The starting design was a 73-residue, three-helix minibinder directed against the translocation protein TolB.

Target sequence: MPTLSAFQQQKKDRDQPTKTAKSAIRKIAKYDLYGYRDFDGNKQTEKGLQLEDTAIKLSGFTRGLALKKNTERRENDWITGECDIYVPSRKLIIDEKCSWDIGTHPFFEDEAEEKAIKAGYDWQMQGYMWLWDCQQAQIDFVLLPTPIDLLTSYDNMQQHIDLVEQIPQKKRITTVTINRDEEKIELIKERVEVAQKYYEELVG

Starting binder: GYTKEEKQKQFDIVKKLASPYIDRVKESDDVEEDEIIFSQMYGVVKDYMKVLKDKGYDVDEDEYIDVLFNLYQ

Predicted structure:
Amino acid sequence: MPTLSAFQQQKKDRDQPTKTAKSAIRKIAKYDLYGYRDFDGNKQTEKGLQLEDTAIKLSGFTRGLALKKNTERRENDWITGECDIYVPSRKLIIDEKCSWDIGTHPFFEDEAEEKAIKAGYDWQMQGYMWLWDCQQAQIDFVLLPTPIDLLTSYDNMQQHIDLVEQIPQKKRITTVTINRDEEKIELIKERVEVAQKYYEELVG
Amino acid sequence: GYTKEEKQKQFDIVKKLASPYIDRVKESDDVEEDEIIFSQMYGVVKDYMKVLKDKGYDVDEDEYIDVLFNLYQ
């Protein structure tokens, strides 16, 4: 997946990546040149990986669909990506974001929209819509009971399991809809070119 | 009058109606076929719920969605 941090924006020089984008590009260059990659896993990411299949199934039931994980990777001249779910009958991208616990989950649409924008997920969806030629994508924020093997005695079981289990399953998902924006896609092209020049300077 | 025992019997009937469709979806790798199978399953379940509503039961469709999801898991 192209690093969307390159698009989260700069205040200074449009011919340079942001500080965050530079860091990401340097990690890629280090791997390409020297074979080292940092291990960046955390418990939130691990929860999402362990519960991905369950989250996809629940997202399907809220829509009356039998959704399954997409395994196709697509690319064009600028980006590559593998979306979580592609629904051909609706020409729709769906992305799954598993919440850590009841306290971090955005139950309300405005909270979920704000979270998506802050995390750059709206830009990620533009990339997927471009690759799959879709006019709309949806982000499902999904709250599920946390697997016990991810919790310690310091974690609050009520926040991770007991209260979550009391919520009707259909109410554990908050969906944000993102429409395709051709101006954002053009900006992605520009930022990729800037990132490529910076990368070439590093590895050159 | 809607007893817990009556409701559970009706849920068990829905599970029996849905199981063949769920089994087919679990064995399939074809997204378009899966969509057809689920549409057929929902049609059968909705028909049963309509029969229950016509008999005067206060049917909560969201409870049946939960039953189907739990069966599919």

The binder sat with helices 2 and 3 against the target, gathering Phe38, Ile65, Leu68, Phe69 and Tyr72 around target Phe61. On one flank, binder Asp34 paired with target Lys68, and binder Glu35 hydrogen-bonded to target Ser89. On the other, binder Asp62 and Asn70 met Lys170 and Gln169 in a target loop.

All structures, and every judgment of whether a swap helped, hurt or preserved binding, were computed rather than measured. Each step altered the best binder so far, called the parent sequence.

## Step 1: Glu32→Asp

Binder Glu32, in helix 2, had no lasting contact with the target. The prediction for Glu32→Asp placed it above the starting design, and it became the parent sequence. Asp32 and binder Glu35 both formed salt bridges with target Arg90, while the binder's links to target Lys68 lapsed. The shorter side chain probably held its carboxylate at a better position for the arginine.

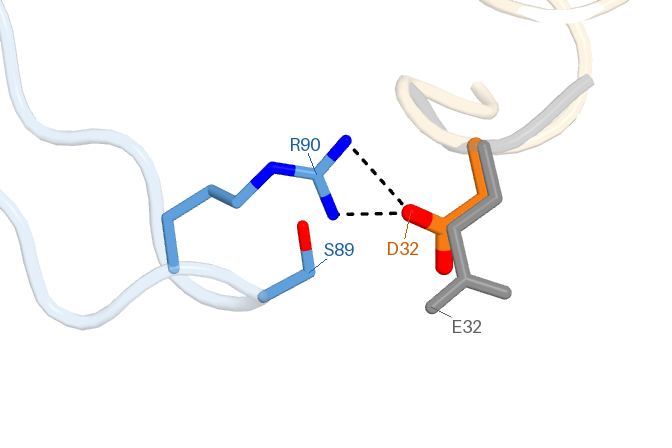
Glu32→Asp near target Ser89 and Arg90, with the old binder laid onto the new pose, the old side chain gray, the new one orange and target residues blue. Throughout, dashed lines are the polar contacts of just the one model drawn; the discussion ignores those that don't recur across predictions.

## Step 2: Asp66→Lys

Binder Asp66, in helix 3, lay against target Pro168 and Gln169 and hydrogen-bonded to the latter's backbone. For Asp66→Lys, binding was expected to fall sharply. No reliable bound arrangement emerged. Lysine's side chain cannot accept a hydrogen bond, and its charge may have been unwelcome near target Lys170 and Lys171.

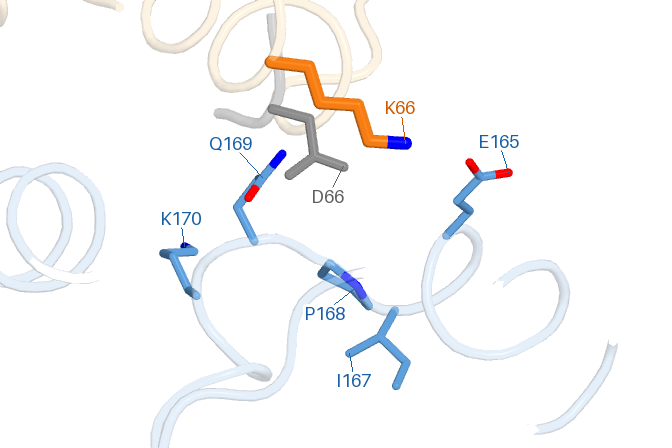
Asp66→Lys beside target Pro168, Gln169 and Lys170.

## Step 3: Phe69→Trp

Binder Phe69, in helix 3, touched target Lys57, Leu58, Phe61 and Gln169. The Phe69→Trp variant lost predicted affinity. Tryptophan kept those partners, but binder Tyr42 left target Phe61, and binder Asp62 left target Pro168 and Lys171. The larger ring may have displaced its neighbors, at a cost that a new hydrogen bond from binder Asp34 to target Ala66 did not repay.

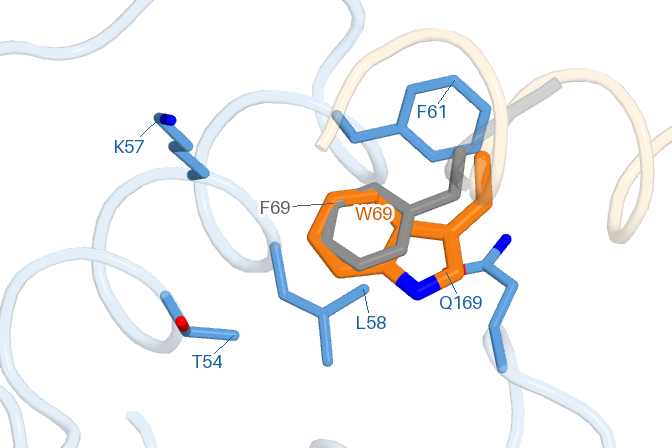
Phe69→Trp among target Lys57, Leu58, Phe61 and Gln169.

## Step 4: Phe38→Ile

Binder Phe38, in helix 2, rested on target Phe61, Gly64 and Leu65. Next to the parent sequence, the Phe38→Ile variant was predicted to bind far worse. It could not be placed on the target with confidence, suggesting that a branched aliphatic group was a poor substitute for the broad, flat ring.

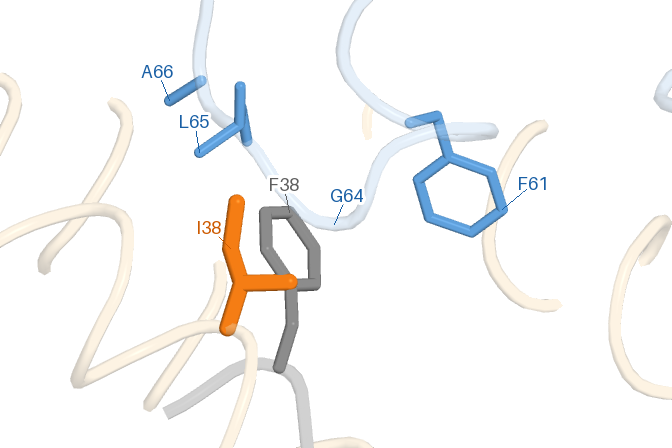
Phe38→Ile beside target Phe61, Gly64, Leu65 and Ala66.

## Step 5: Positions 38, 62, 69 and 72

This step combined Phe38→Leu, Asp62→Val, Phe69→Leu and Tyr72→Lys. The binder's aromatic residues had all touched target Phe61, and its Asp62 had paired with target Lys170 and Lys171. The computed ranking put the variant far below the parent sequence. Its position on the target was uncertain. Losing both ring packing and charge pairing was the likely cause, though no single swap could be blamed.

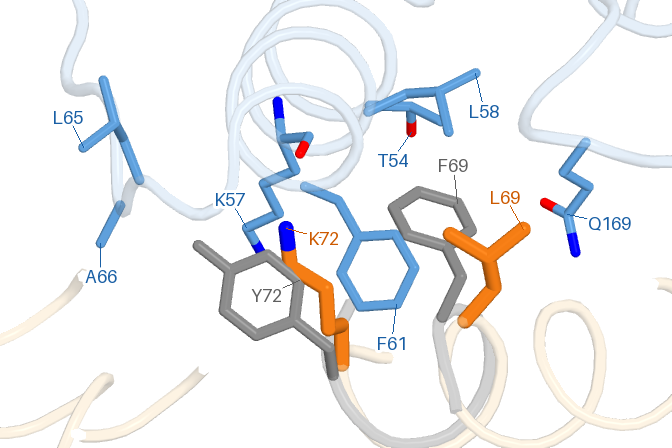
Phe69→Leu and Tyr72→Lys, laid onto the earlier design's pose, near target Lys57, Leu58 and Phe61.

## Step 6: Lys55→Asn

Binder Lys55, in helix 2, had no regular partner on the target. With Lys55→Asn, the model expected binding to fall. Asparagine found no partner either. Binder Tyr42 gained a hydrogen bond to the backbone of target Phe61, while binder Asp32 lost target Arg90. The contacts did not explain how the swap caused this.

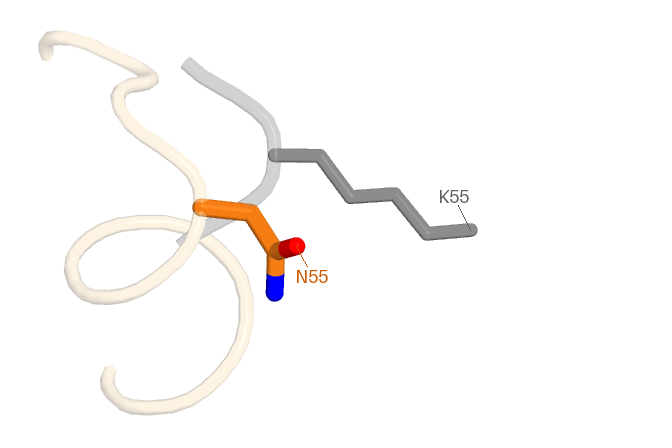
Lys55→Asn, with no target residue near enough to draw.

## Step 7: Asp34→Ile

In the parent sequence, Asp34 of helix 2 leaned on target Ala66. The Asp34→Ile variant lost affinity in the model. Isoleucine still touched that alanine, but binder Val31 parted from target Leu65 and binder Asp32 from target Arg90. A branched, nonpolar group may have unsettled this end of the helix.

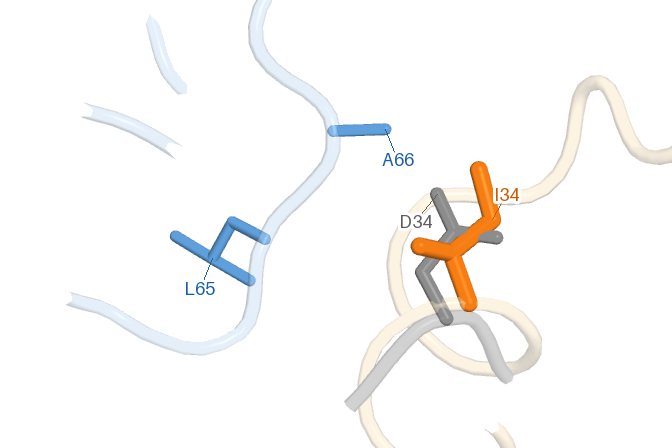
Asp34→Ile next to target Leu65 and Ala66.

## Step 8: Asp66→Tyr

Asp66→Tyr put an aromatic ring where the binder's carboxylate had bonded to the backbone of target Gln169. Predicted binding was much weaker than for the parent sequence. As with lysine, no dependable complex resulted. Since tyrosine is uncharged, the lost carboxylate or added bulk offered a better common explanation than repulsion alone.

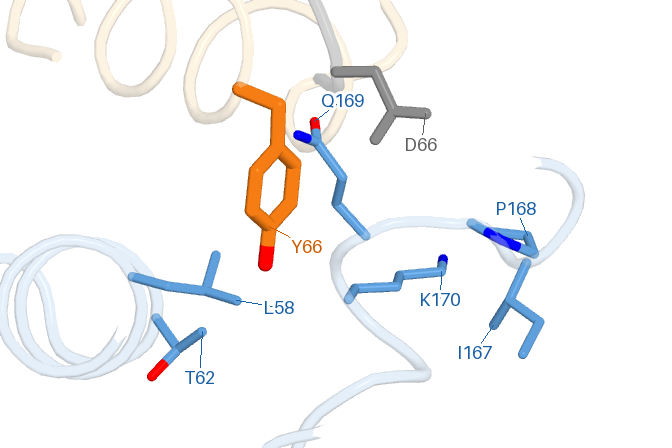
Asp66→Tyr near target Leu58, Thr62, Pro168 and Gln169.

## Step 9: Val45→Ile

Binder Val45, in helix 2, made no persistent target contact. Computation placed Val45→Ile below the parent sequence. Isoleucine also stayed off the target, yet binder Val31 and Asp32 lost their hold on target Leu65 and Arg90. The extra carbon may have altered the binder's own packing, but the contacts gave no direct explanation.

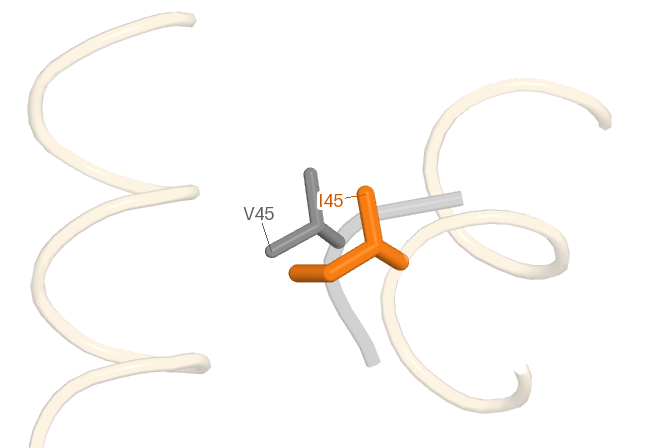
Val45→Ile, with no target residue within drawing range.

## Step 10: Asp32→Gln

Binder Asp32 formed a salt bridge with target Arg90. For Asp32→Gln, binding was expected to decline. Glutamine held no stable contact, binder Glu35 also lost the arginine, and links to target Lys68 and Ser89 seen at the start returned. Together with the original glutamate, this suggested that the position needed both negative charge and short reach.

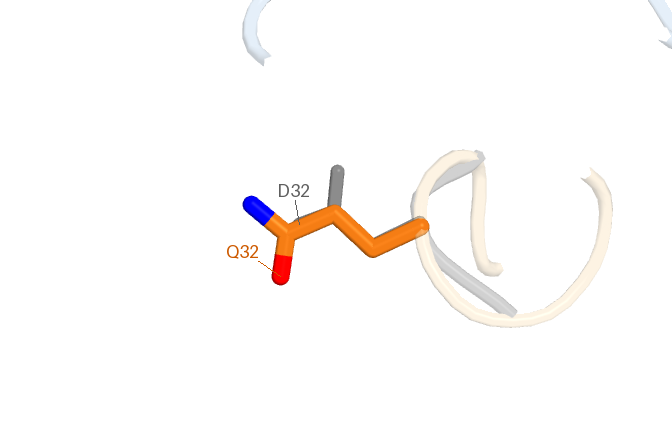
Asp32→Gln, with the old binder laid onto the new pose and no target residue near enough to draw.

## Step 11: Phe38→His

Phe38→His changed the binder ring that lay over target Phe61, Gly64 and Leu65. The variant suffered a large loss of predicted affinity. No convincing binding geometry was found. Histidine is flat but smaller and more polar, so this result and that for isoleucine pointed to a need for a ring both broad and nonpolar.

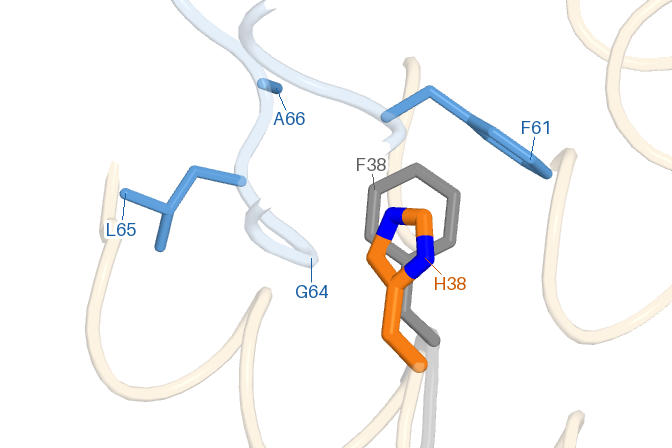
Phe38→His beside target Phe61, Gly64, Leu65 and Ala66.

## Step 12: Asp34→Asn

Asp34→Asn removed the charge from the binder side chain touching target Ala66 while preserving its shape. Next to the parent sequence, the variant was modelled to bind about equally well, and it was not carried forward. Asparagine made the same contact, implying that the charge contributed little here.

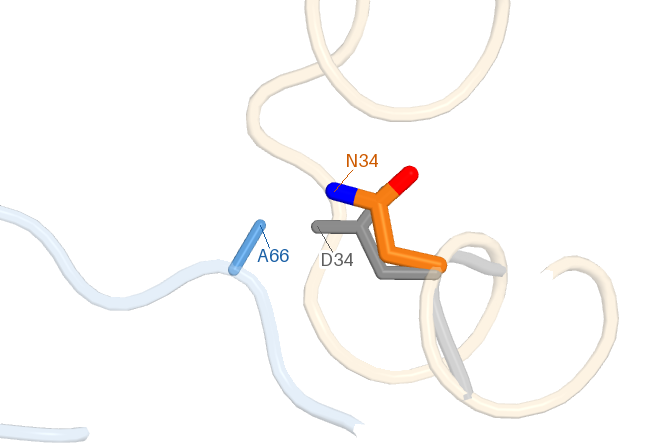
Asp34→Asn next to target Ala66.

## Step 13: Positions 29, 34, 66 and 69

Asp29→Pro, Asp34→Glu, Asp66→Glu and Phe69→Trp came together. Binder Asp29, in a loop, had no settled partner, while the others touched target Ala66, the Gln169 loop and the Phe61 patch, respectively. The prediction ranked the combination below the parent sequence.

The binder shifted, and its Asp32 and Glu35 traded target Arg90 for Lys68. Binder Pro29 stayed free, Glu34 paired with target Lys57, Glu66 kept the aspartate's contacts, and Trp69 added target Thr54 and a hydrogen bond to target Gln169. These gains apparently did not make up for the shift, which could not be traced to one swap.

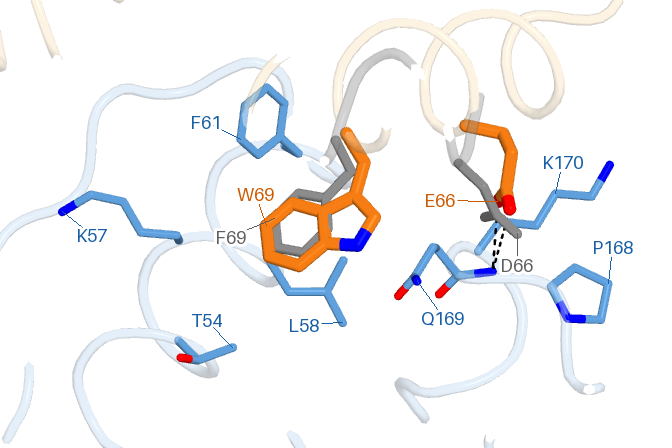
Phe69→Trp and Asp66→Glu near target Thr54, Phe61, Pro168 and Gln169.

## Step 14: Asp34→Gln

Asp34→Gln placed a longer, neutral side chain where the binder met target Ala66. The model expected binding to rise greatly, and the variant became the parent sequence. Gln34 touched target Leu65 and Ala66 and hydrogen-bonded to the alanine's backbone. Binder Val31 reached target Arg90, and the backbones of binder Glu35 and target Gly64 bonded, although binder Tyr42 and Asp62 lost target Phe61 and Lys170. Glutamine probably found a bonding geometry that asparagine had missed, seating helix 2 more snugly on the target loop.

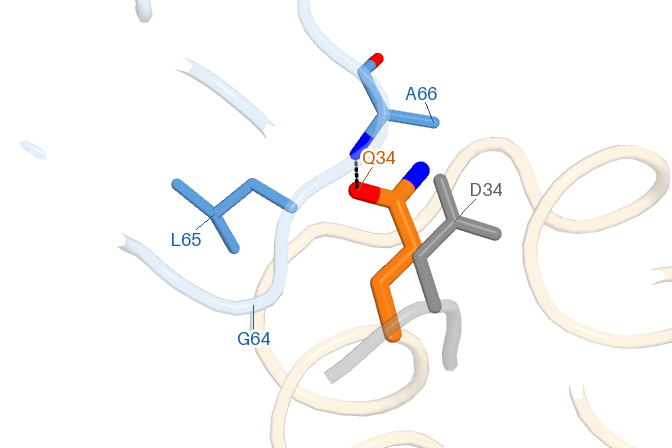
Asp34→Gln along target Gly64, Leu65 and Ala66.

## Step 15: Positions 35, 65, 68 and 69

This step joined Glu35→Trp, Ile65→Trp, Leu68→Ile and Phe69→Met. Binder Glu35 had engaged target Gly64 and Arg90, and the other three had bordered target Phe61. The variant lost a great deal of computed affinity. It had no trustworthy placement on the target. Removing a salt bridge while reshaping the hydrophobic cluster was probably too disruptive, but the individual effects could not be separated.

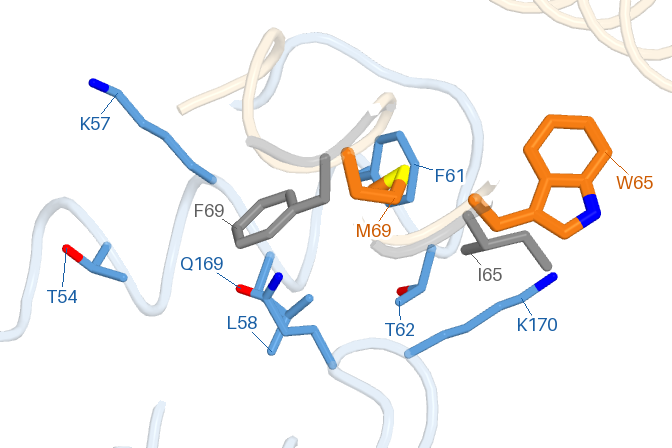
Phe69→Met and Ile65→Trp, laid onto the earlier design's pose, near target Leu58, Phe61, Thr62 and Lys170.

## Step 16: Ile65→Ser

Binder Ile65, in helix 3, touched target Phe61 and Lys170. The Ile65→Ser variant was predicted to bind better than the parent sequence and replaced it. Serine kept only the lysine contact, so the contacts did not account for the gain. Isoleucine, which branches close to the backbone, may have fitted awkwardly.

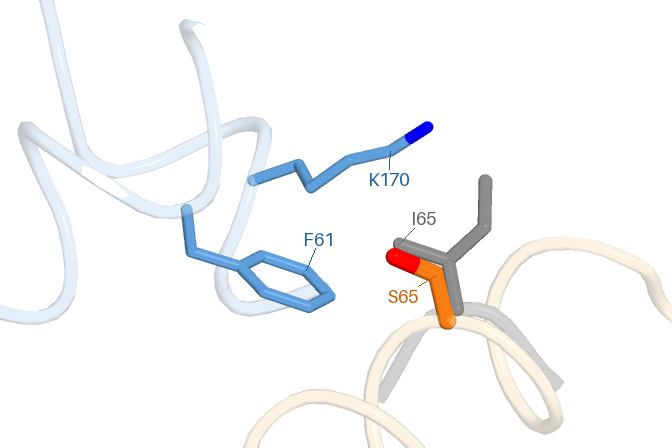
Ile65→Ser near target Phe61 and Lys170.

## Step 17: Positions 28, 34, 42 and 65

Ser28→Thr, Gln34→Ser, Tyr42→Phe and Ser65→Phe were made together. In the binder, loop residue Ser28 had been unengaged, Gln34 had bonded to target Ala66, Tyr42 had touched target Phe61, and Ser65 had touched target Lys170. Computation placed the combination above the parent sequence, and it was kept.

Binder Thr28 grazed target Lys68, Ser34 preserved the backbone hydrogen bond, and Phe42 stayed on target Phe61. Binder Phe65 spread across target Phe61, Thr62, Gln169 and Lys170. That wider packing may have helped, but no swap was tested alone.

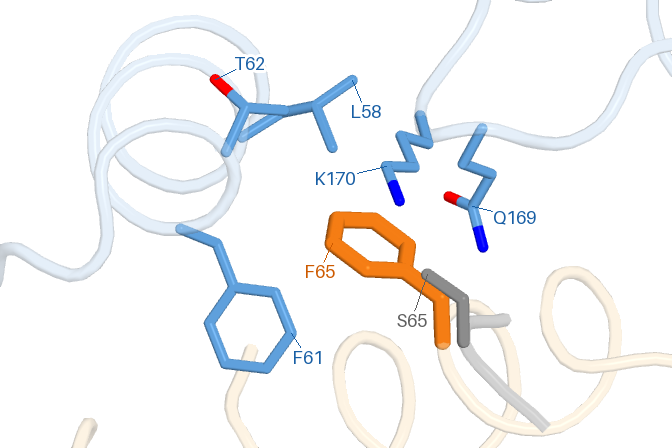
Ser65→Phe among target Leu58, Phe61, Thr62, Gln169 and Lys170.

## What the predictions favored

The step 17 variant was the best overall, with a confidently modelled interface and predicted binding far above the start. It carried Ser28→Thr, Glu32→Asp, Asp34→Ser, Tyr42→Phe and Ile65→Phe.

Final binder: GYTKEEKQKQFDIVKKLASPYIDRVKETDDVDESEIIFSQMFGVVKDYMKVLKDKGYDVDEDEYFDVLFNLYQ

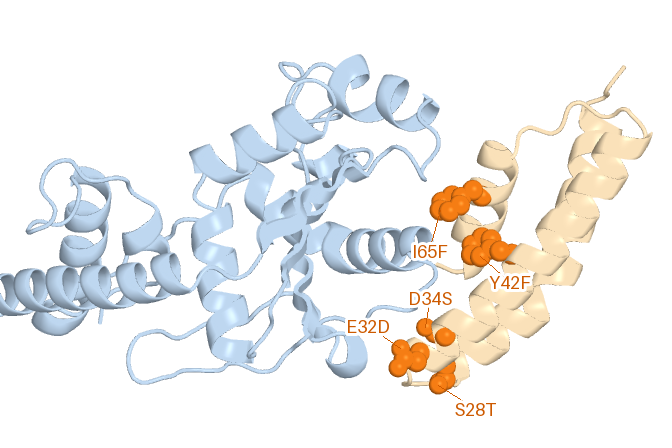
The final complex, with the target pale blue, the binder pale orange and side chains that differ from the start as orange spheres.

The predictions favored a largely aromatic cluster around target Phe61, built from binder Phe38, Met41, Phe42, Phe65, Leu68, Phe69 and Tyr72. Phenylalanine was strongly preferred to isoleucine or histidine at position 38, and preferred to tryptophan at 69. Position 65 was more permissive, accepting serine or, alongside other swaps, phenylalanine.

Around that center, they favored well-placed polar groups on the binder: Asp32 and Glu35 facing target Arg90, Asp62 near target Lys171, a carboxylate at 66 for the backbone of target Gln169, and a side chain at 34 that bonded to the backbone of target Ala66, as glutamine and serine did. They disfavored lysine or tyrosine at 66, isoleucine at 34 and the longer glutamate or glutamine at 32. Even Val45→Ile and Lys55→Asn, which lay off the interface, lowered predicted binding, and both came with the loss of the salt bridge between binder Asp32 and target Arg90.